# Shaping a minibinder against a DUF3828 protein

Let us begin with a tyrosine. It sat on a helix of our target, a DUF3828 domain-containing protein from Streptomycetaceae, and side chains of a 72-residue minibinder gathered around it. All the structures and binding outcomes here were computed, and none was measured in an experiment.

The target sequence: MRTALSFTAALLAVGGLAAAPAQAAVAAPAPVVAGAQVRAATPAAQQVLTFLSAYRDAVEGGGGTESPRQVREQYLSPYLNYRLDQWAMRNDADPVFRAQNVPASWSAQQVKEEEGYASVRLTEFWSGGGSQDVWYTVRLTDLRIFDLGDQPAF

The starting binder: MSELERYLDRVRRTPDFLAMTDGQQRGAIDAGRARAAKVRELSPGGSSHDVMMAVKLWVKRDFRAARAARAA

The two are predicted to dock like this:
């Protein structure tokens, strides 16, 4: 039973909180600051945001009774969870955030639809000014998250 | 012929697949079959649509990566 501990330790050990304080020198405001409405007008993009809120709460231990694994199982397909576990083993990092620390903020935008699935671009921001994209594939009939990765699937 | 095998036959005719070496081509077909098997193992009773989508997503990612490597 090491999934939650490995996951949590990897996030906290990288010093996600320490990385955040160094950002004050970056002049530009983050485009996903609370006043910037995420154009997540689609159900698929909103589902990704809902998942990440629940996942962050579970990872940080302040949101309730669900573990990070329970949140992943609730929103992600079993095959995706299998692939994320493999990724985490190879990268020693959180497989959902694709990073060693928790992002300061994020935004989601549906980019296209194909064959009943939506491609959603999630952009994660760190207070130090860096960002990265994580690409989600969401089944539109029930909003189940089938895939996520570092590049768009389609 | 199964839906998976019909899809893989279409994949064999794509420009991205044809640009691969013989070894890469065999490996890609084998990986597609293995992924379908793993999806079925992890989602018993799941739909063939879900199996096919997982394979299609993987194919698109692998071919994108291969194309980027050739362009470099």
């Amino acid at each position: 039973m090491r999934t939650a501990l490995s996951f949590t330790a990897a996030l906290l050990a990288v010093g996600g909180l320490a990385a955040a304080p160094a950002q004050a020198a970056v002049a530009a405001p983050a485009p996903v600051v609370a006043g910037a409405q995420v154009r997540a007008a689609t159900p698929a993009a909103q589902q990704v945001l809902t998942f990440l809120s629940a996942y962050r709460d579970a990872v940080e231990g302040g949101g309730g009774t669900e573990s990070p694994r329970q949140v992943r199982e609730q929103y992600l397909s079993p095959y995706l969870n299998y692939r994320l576990d493999q990724w985490a083993m190879r990268n020693d990092a959180d497989p959902v955030f694709r990073a060693q620390n928790v992002p300061a903020s994020w935004s989601a935008q549906q980019v296209k639809e194909e064959e009943g699935y939506a491609s959603v671009r999630l952009t994660e921001f760190w207070s130090g000014g860096g960002s990265q994209d994580v690409w989600y594939t969401v089944r539109l009939t029930d909003l189940r998250i089938f895939d996520l990765g570092d590049q768009p699937a389609f | 012929m199964s839906e998976l095998e019909r899809y893989l036959d279409r994949v064999r005719r794509t420009p991205d697949f044809l640009a691969m070496t013989d070894g890469q081509q065999r490996g890609a077909i084998d990986a597609g079959r293995a992924r379908a098997a793993k999806v079925r193992e992890l989602s018993p009773g799941g739909s063939s649509h879900d199996v096919m989508m997982a394979v299609k997503l993987w194919v698109k990612r692998d071919f994108r990566a291969a194309r980027a490597a050739r362009a470099a």

That tyrosine was Tyr79, and the binder's third helix lay against it and its neighbour Tyr82. The fourth helix reached across the target's strands to a loop running from Gln151 to Phe154. Each candidate made one change to the running best, which at first was the starting binder.

## 1. Tryptophan 58 to serine

Binder Trp58, in the fourth helix, had no lasting contact with the target. With serine there, predicted binding was neither stronger nor weaker, and the change was set aside. Serine found no partner either.

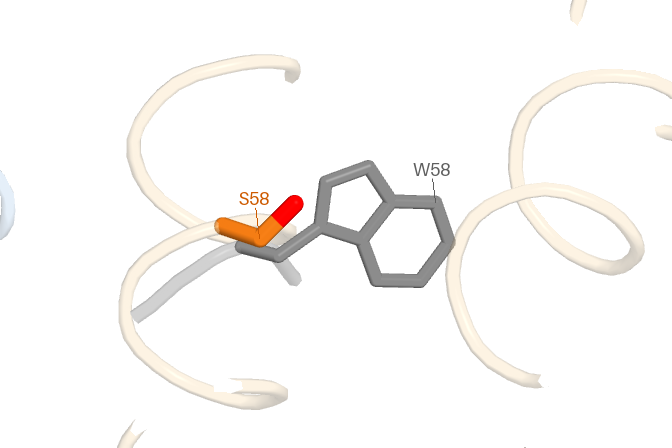
Tryptophan 58 to serine, with the old side chain gray and the new one orange; target residues, blue in these close-ups, were too distant to draw here. Dashes in these pictures mark polar contacts in a single prediction; some don't hold up in repeat predictions, and the text doesn't count them.

## 2. Methionine 53 to phenylalanine

On the same helix, Met53 rested against the target's Glu115 and Tyr117. Carrying phenylalanine, the binder was predicted to bind like the running best, so methionine stayed. The ring settled instead on target Thr137, Phe146 and Asp147, while binder Leu57 lost touch with Thr137 and Phe154. The gains and losses may have cancelled.

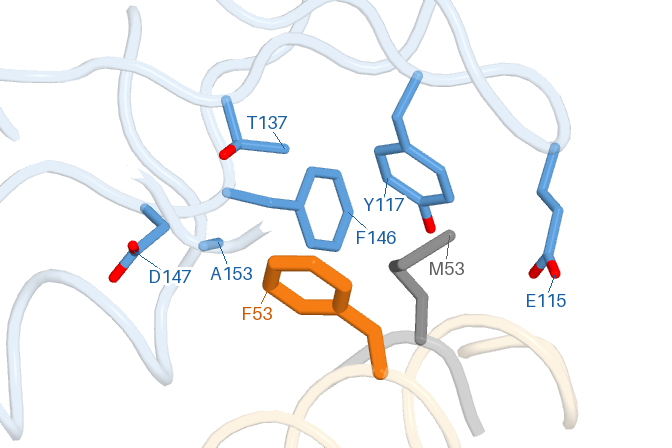
Methionine 53 to phenylalanine, among target residues including Glu115, Tyr117, Thr137 and Phe146.

## 3. Serine 43 to glutamate

Ser43, in the loop after the binder's third helix, only grazed target Pro78. The glutamate candidate was predicted to be far tighter, and it became the running best.

Glu43 lay against Pro78 and hydrogen-bonded to target Ser77 and the backbone of Tyr79. Why might that help? Backbone NH groups at the start of a helix often lack partners, and glutamate probably had the reach and charge to satisfy one. Farther away, binder Arg61 gained contacts with target Trp135 and Gly149 and eased away from the like charge of Arg83.

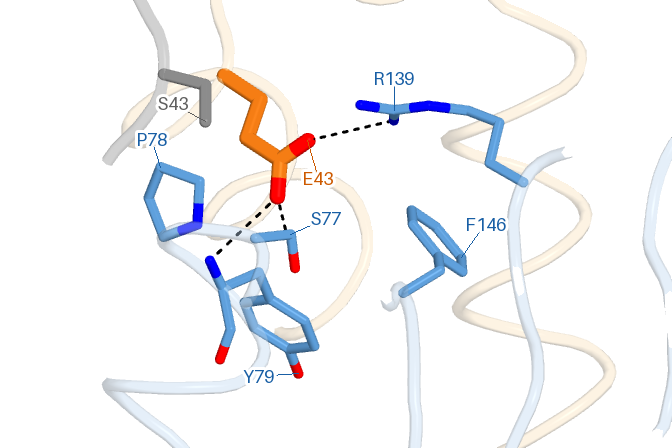
Serine 43 to glutamate, with target Ser77, Pro78, Tyr79, Arg139 and Phe146.

## 4. Alanine 31 to glycine

Ala31, in the binder's third helix, made no regular contact with the target. The modelled interaction was essentially unaffected by glycine, and alanine remained. Glycine touched nothing on the target either. Binder Arg61 lost its recently gained contacts at no evident cost, which suggested that they mattered little.

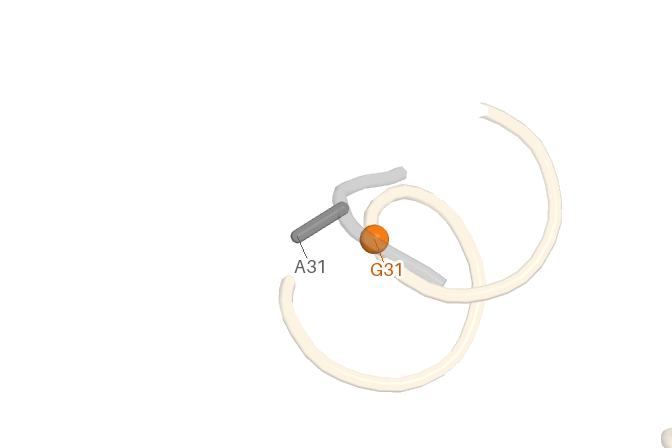
Alanine 31 to glycine, with no target residue near enough to draw.

## 5. Lysine 60 to valine

Back on the fourth helix, Lys60 leaned on target Ala153. Valine made predicted binding no different and was not kept. The shorter side chain only brushed Ala153, so close contact there seemed dispensable.

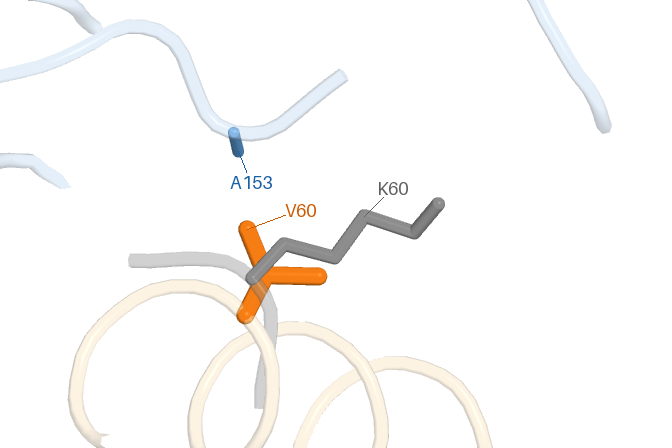
Lysine 60 to valine, beside target Ala153.

## 6. Leucine 57 to isoleucine

Binder Leu57 sat among the target's Thr137, Phe146, Asp147, Ala153 and Phe154. The computed effect of isoleucine was stronger binding, and the change was carried forward.

Notice that Ile57 touched less of the target, keeping Phe146, Asp147 and Ala153. Isoleucine branches closer to the backbone and may have fitted that patch more snugly, though the contacts alone did not explain the gain.

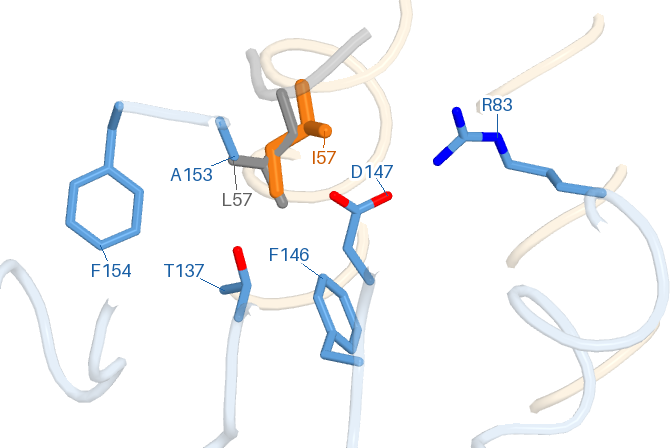
Leucine 57 to isoleucine, among target residues including Thr137, Phe146, Asp147, Ala153 and Phe154.

## 7. Leucine 42 to aspartate

At the end of the binder's third helix, Leu42 nestled against target Pro78, Tyr79 and Tyr82. Carrying aspartate, the binder was predicted to bind far worse than the running best, so leucine stayed.

Asp42 held on to Pro78 but lost both tyrosines, and neighbouring Glu43 lost its hydrogen bond to the Tyr79 backbone. A short, charged side chain is costly to take out of water, and it probably made a poor cover for those rings.

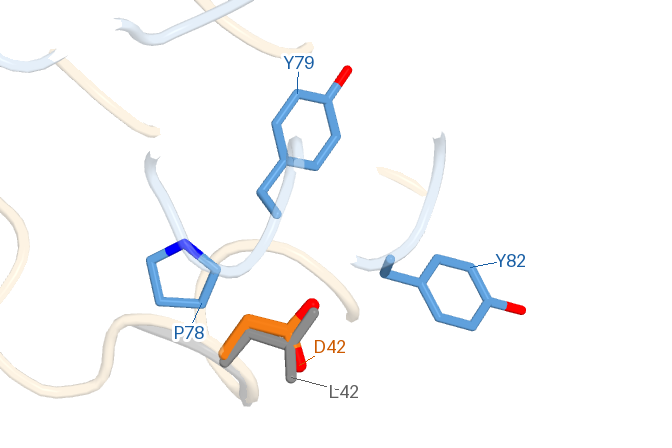
Leucine 42 to aspartate, with target Pro78, Tyr79 and Tyr82.

## 8. Valine 39 to leucine

One turn earlier, binder Val39 also touched target Tyr79. The leucine candidate came out on par with the running best in predicted binding and was dropped. Leu39 met the same ring, so its extra carbon apparently added little.

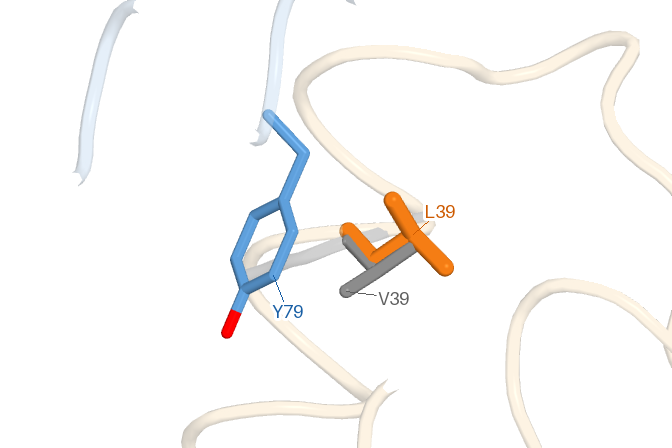
Valine 39 to leucine, beside target Tyr79, with the old binder overlaid on the new pose.

## 9. Arginine 64 to asparagine

Late in the fourth helix, Arg64 skimmed the target's Gln151 and Pro152. The predicted interaction was much the same with asparagine, and arginine was retained. Asn64 did hydrogen-bond to Gln151, but such a bond may do little more than replace one to water.

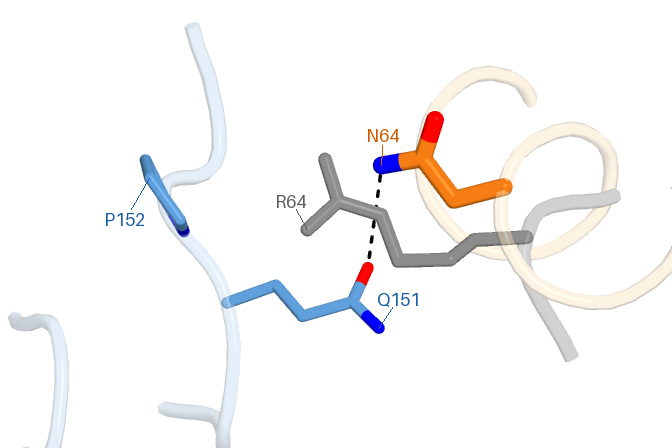
Arginine 64 to asparagine, with target Gln151 and Pro152.

## 10. Arginine 35 to valine

In the running best, Arg35 of the third helix made only glancing contact with target Tyr79. Valine made predicted binding stronger, and this candidate took over.

Val35 pressed against Tyr79, and binder His49 gained contact with target Tyr117. A compact, nonpolar group plausibly suited the ring better than a long, flexible, charged one.

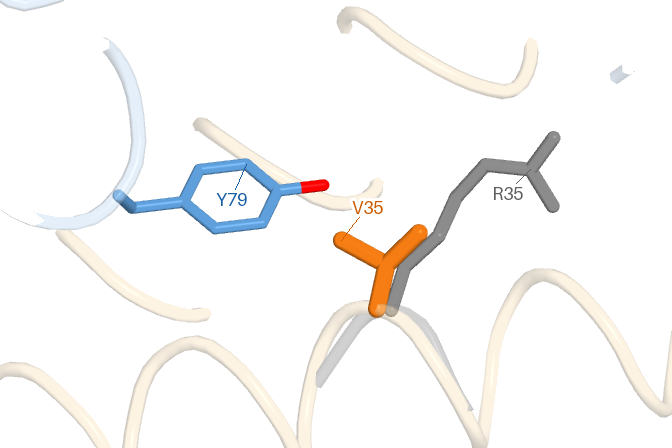
Arginine 35 to valine, beside target Tyr79, with the old binder overlaid on the new pose.

## 11. Lysine 38 to arginine

Binder Lys38 lay along target Tyr79 and Tyr82. The expected effect of arginine was neither stronger nor weaker binding, so lysine stayed. Arg38 lay along the same rings, and one long, positive side chain seemed as serviceable as the other.

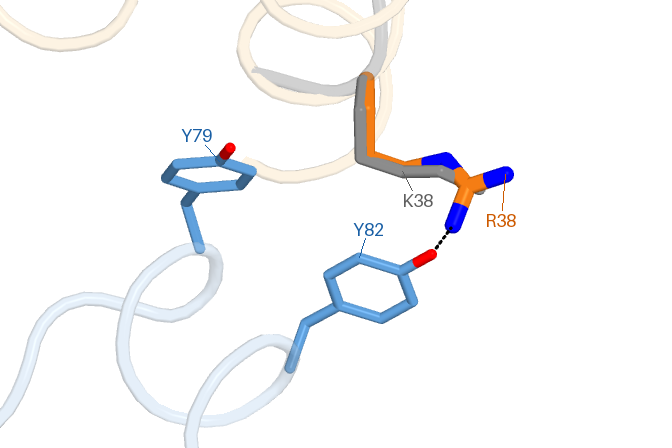
Lysine 38 to arginine, with target Tyr79 and Tyr82.

## 12. Aspartate 62 to glycine

Asp62, in the fourth helix, had no consistent partner on the target. Carrying glycine, the binder was modelled as binding like the running best, and the change was left behind. The pose shifted, Gly62 came just within reach of target Leu11, and binder His49 left Tyr117, all with no clear net effect.

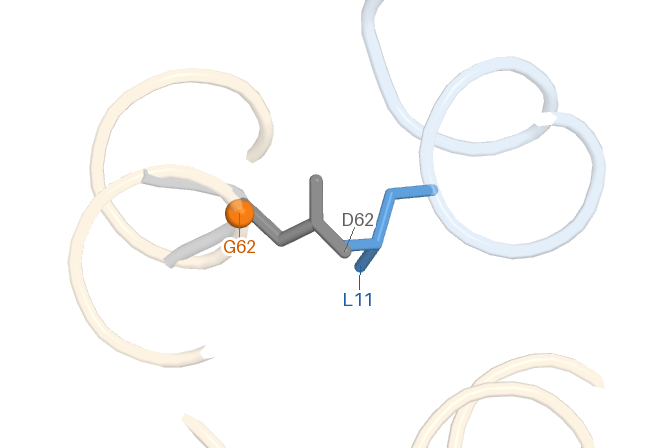
Aspartate 62 to glycine, near target Leu11, with the old binder overlaid on the new pose.

## 13. Tryptophan 58 to serine

This change came up again, now in a binder carrying Val35, Glu43 and Ile57, where Trp58 still had no stable target contact. The candidate was predicted to be tighter, and it became the running best.

Ser58 formed no stable contact either, so the contacts did not explain the result. Since the same change had been neutral in the starting binder, its effect may have depended on the changes made in between.

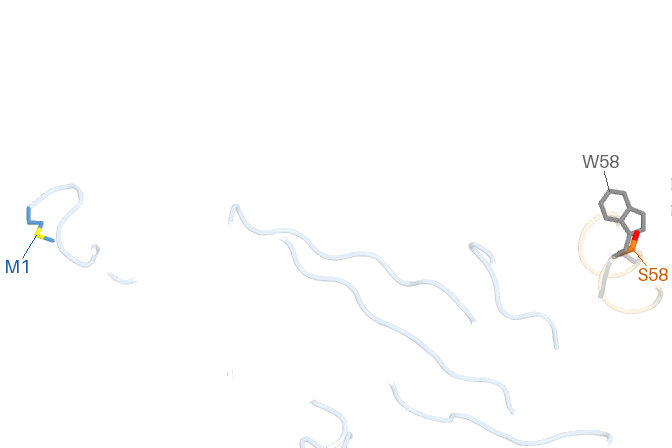
Tryptophan 58 to serine, with target Met1.

## 14. Arginine 64 to glutamate

By now, binder Arg64 rested on target Gln151 and Pro152 and hydrogen-bonded to the Pro152 backbone. The computed interaction was largely unaffected by glutamate, which was not adopted. Glu64 kept only the Gln151 contact, while binder Lys60 picked up Ala153. Neither the positive charge nor that hydrogen bond appeared essential.

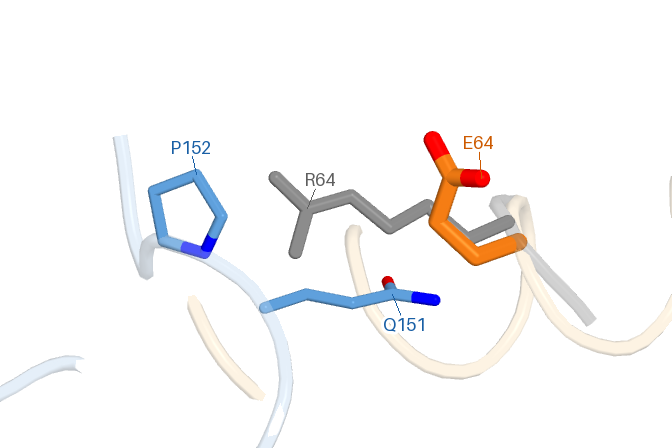
Arginine 64 to glutamate, with target Gln151 and Pro152.

## 15. Leucine 42 to tryptophan

Binder Leu42 was still seated against target Pro78, Tyr79 and Tyr82. Tryptophan made predicted binding weaker, and leucine was kept.

Trp42 touched the same residues, and binder Glu43 regained a hydrogen bond to target Ser77, but binder Ala54 lost contact with Tyr79. The bulky ring may have crowded the site. Taken with the aspartate result, this suggested that both size and nonpolar character mattered here.

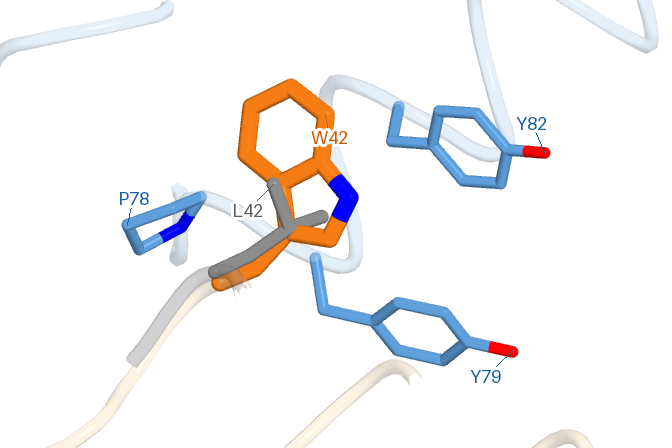
Leucine 42 to tryptophan, with target Pro78, Tyr79 and Tyr82.

## 16. Arginine 64 to proline

Binder Arg64 again began against target Gln151 and Pro152. The predicted effect of proline was weaker binding, so the running best stood.

Pro64 had no lasting target contact, and others rearranged, with binder Met53 leaving Glu115 and Lys60 leaving Phe154. Asparagine and glutamate had both been tolerated, so the likely trouble was proline's disturbance of the helix, the loss of the Gln151 contact, or both.

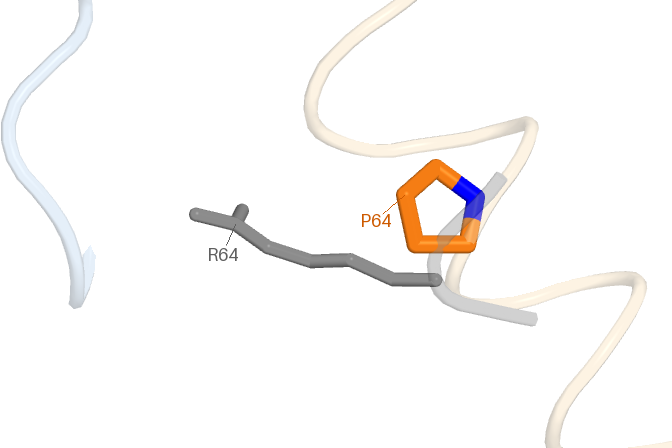
Arginine 64 to proline, with the old binder overlaid on the new pose and no target residue near enough to draw.

## What this target wanted from a binder

The best design overall was candidate 13, which carried Val35, Glu43, Ile57 and Ser58. It was predicted to bind far better than the start, through a confidently modelled interface.

Its sequence: MSELERYLDRVRRTPDFLAMTDGQQRGAIDAGRAVAAKVRELEPGGSSHDVMMAVKISVKRDFRAARAARAA

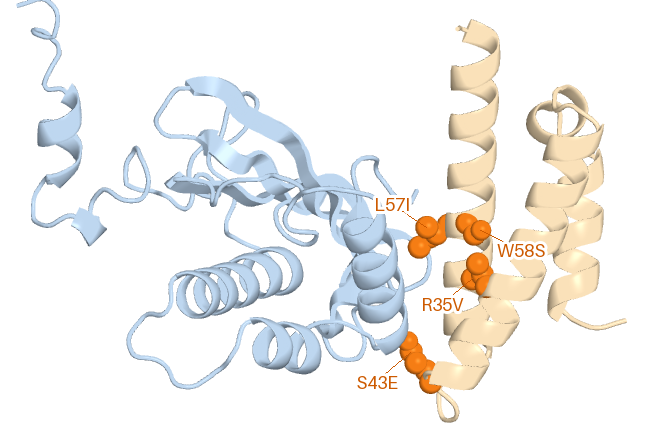
The whole final complex, with the target pale blue, the binder pale orange and the side chains that differ from the start as orange spheres.

So what should we take away? Around target Tyr79 and Tyr82, the predictions favored modest nonpolar side chains on the binder: valine at 35, valine or leucine at 39, and especially leucine at 42, with lysine or arginine alongside at 38. The largest gain came from glutamate at 43, which reached the Tyr79 backbone.

Against target Phe146 and Ala153, they favored isoleucine at 57, and next to it serine at 58, for reasons that remained unclear. Salt bridges joined binder Asp50, Lys56 and Arg61 to target Arg139, Glu115 and Asp147, respectively, although no candidate tested them. Binder positions 53, 60 and 64 allowed some variety. What the predictions argued against was proline at 64 and, at 42, either a bulky tryptophan or, worst of all, a short, charged aspartate.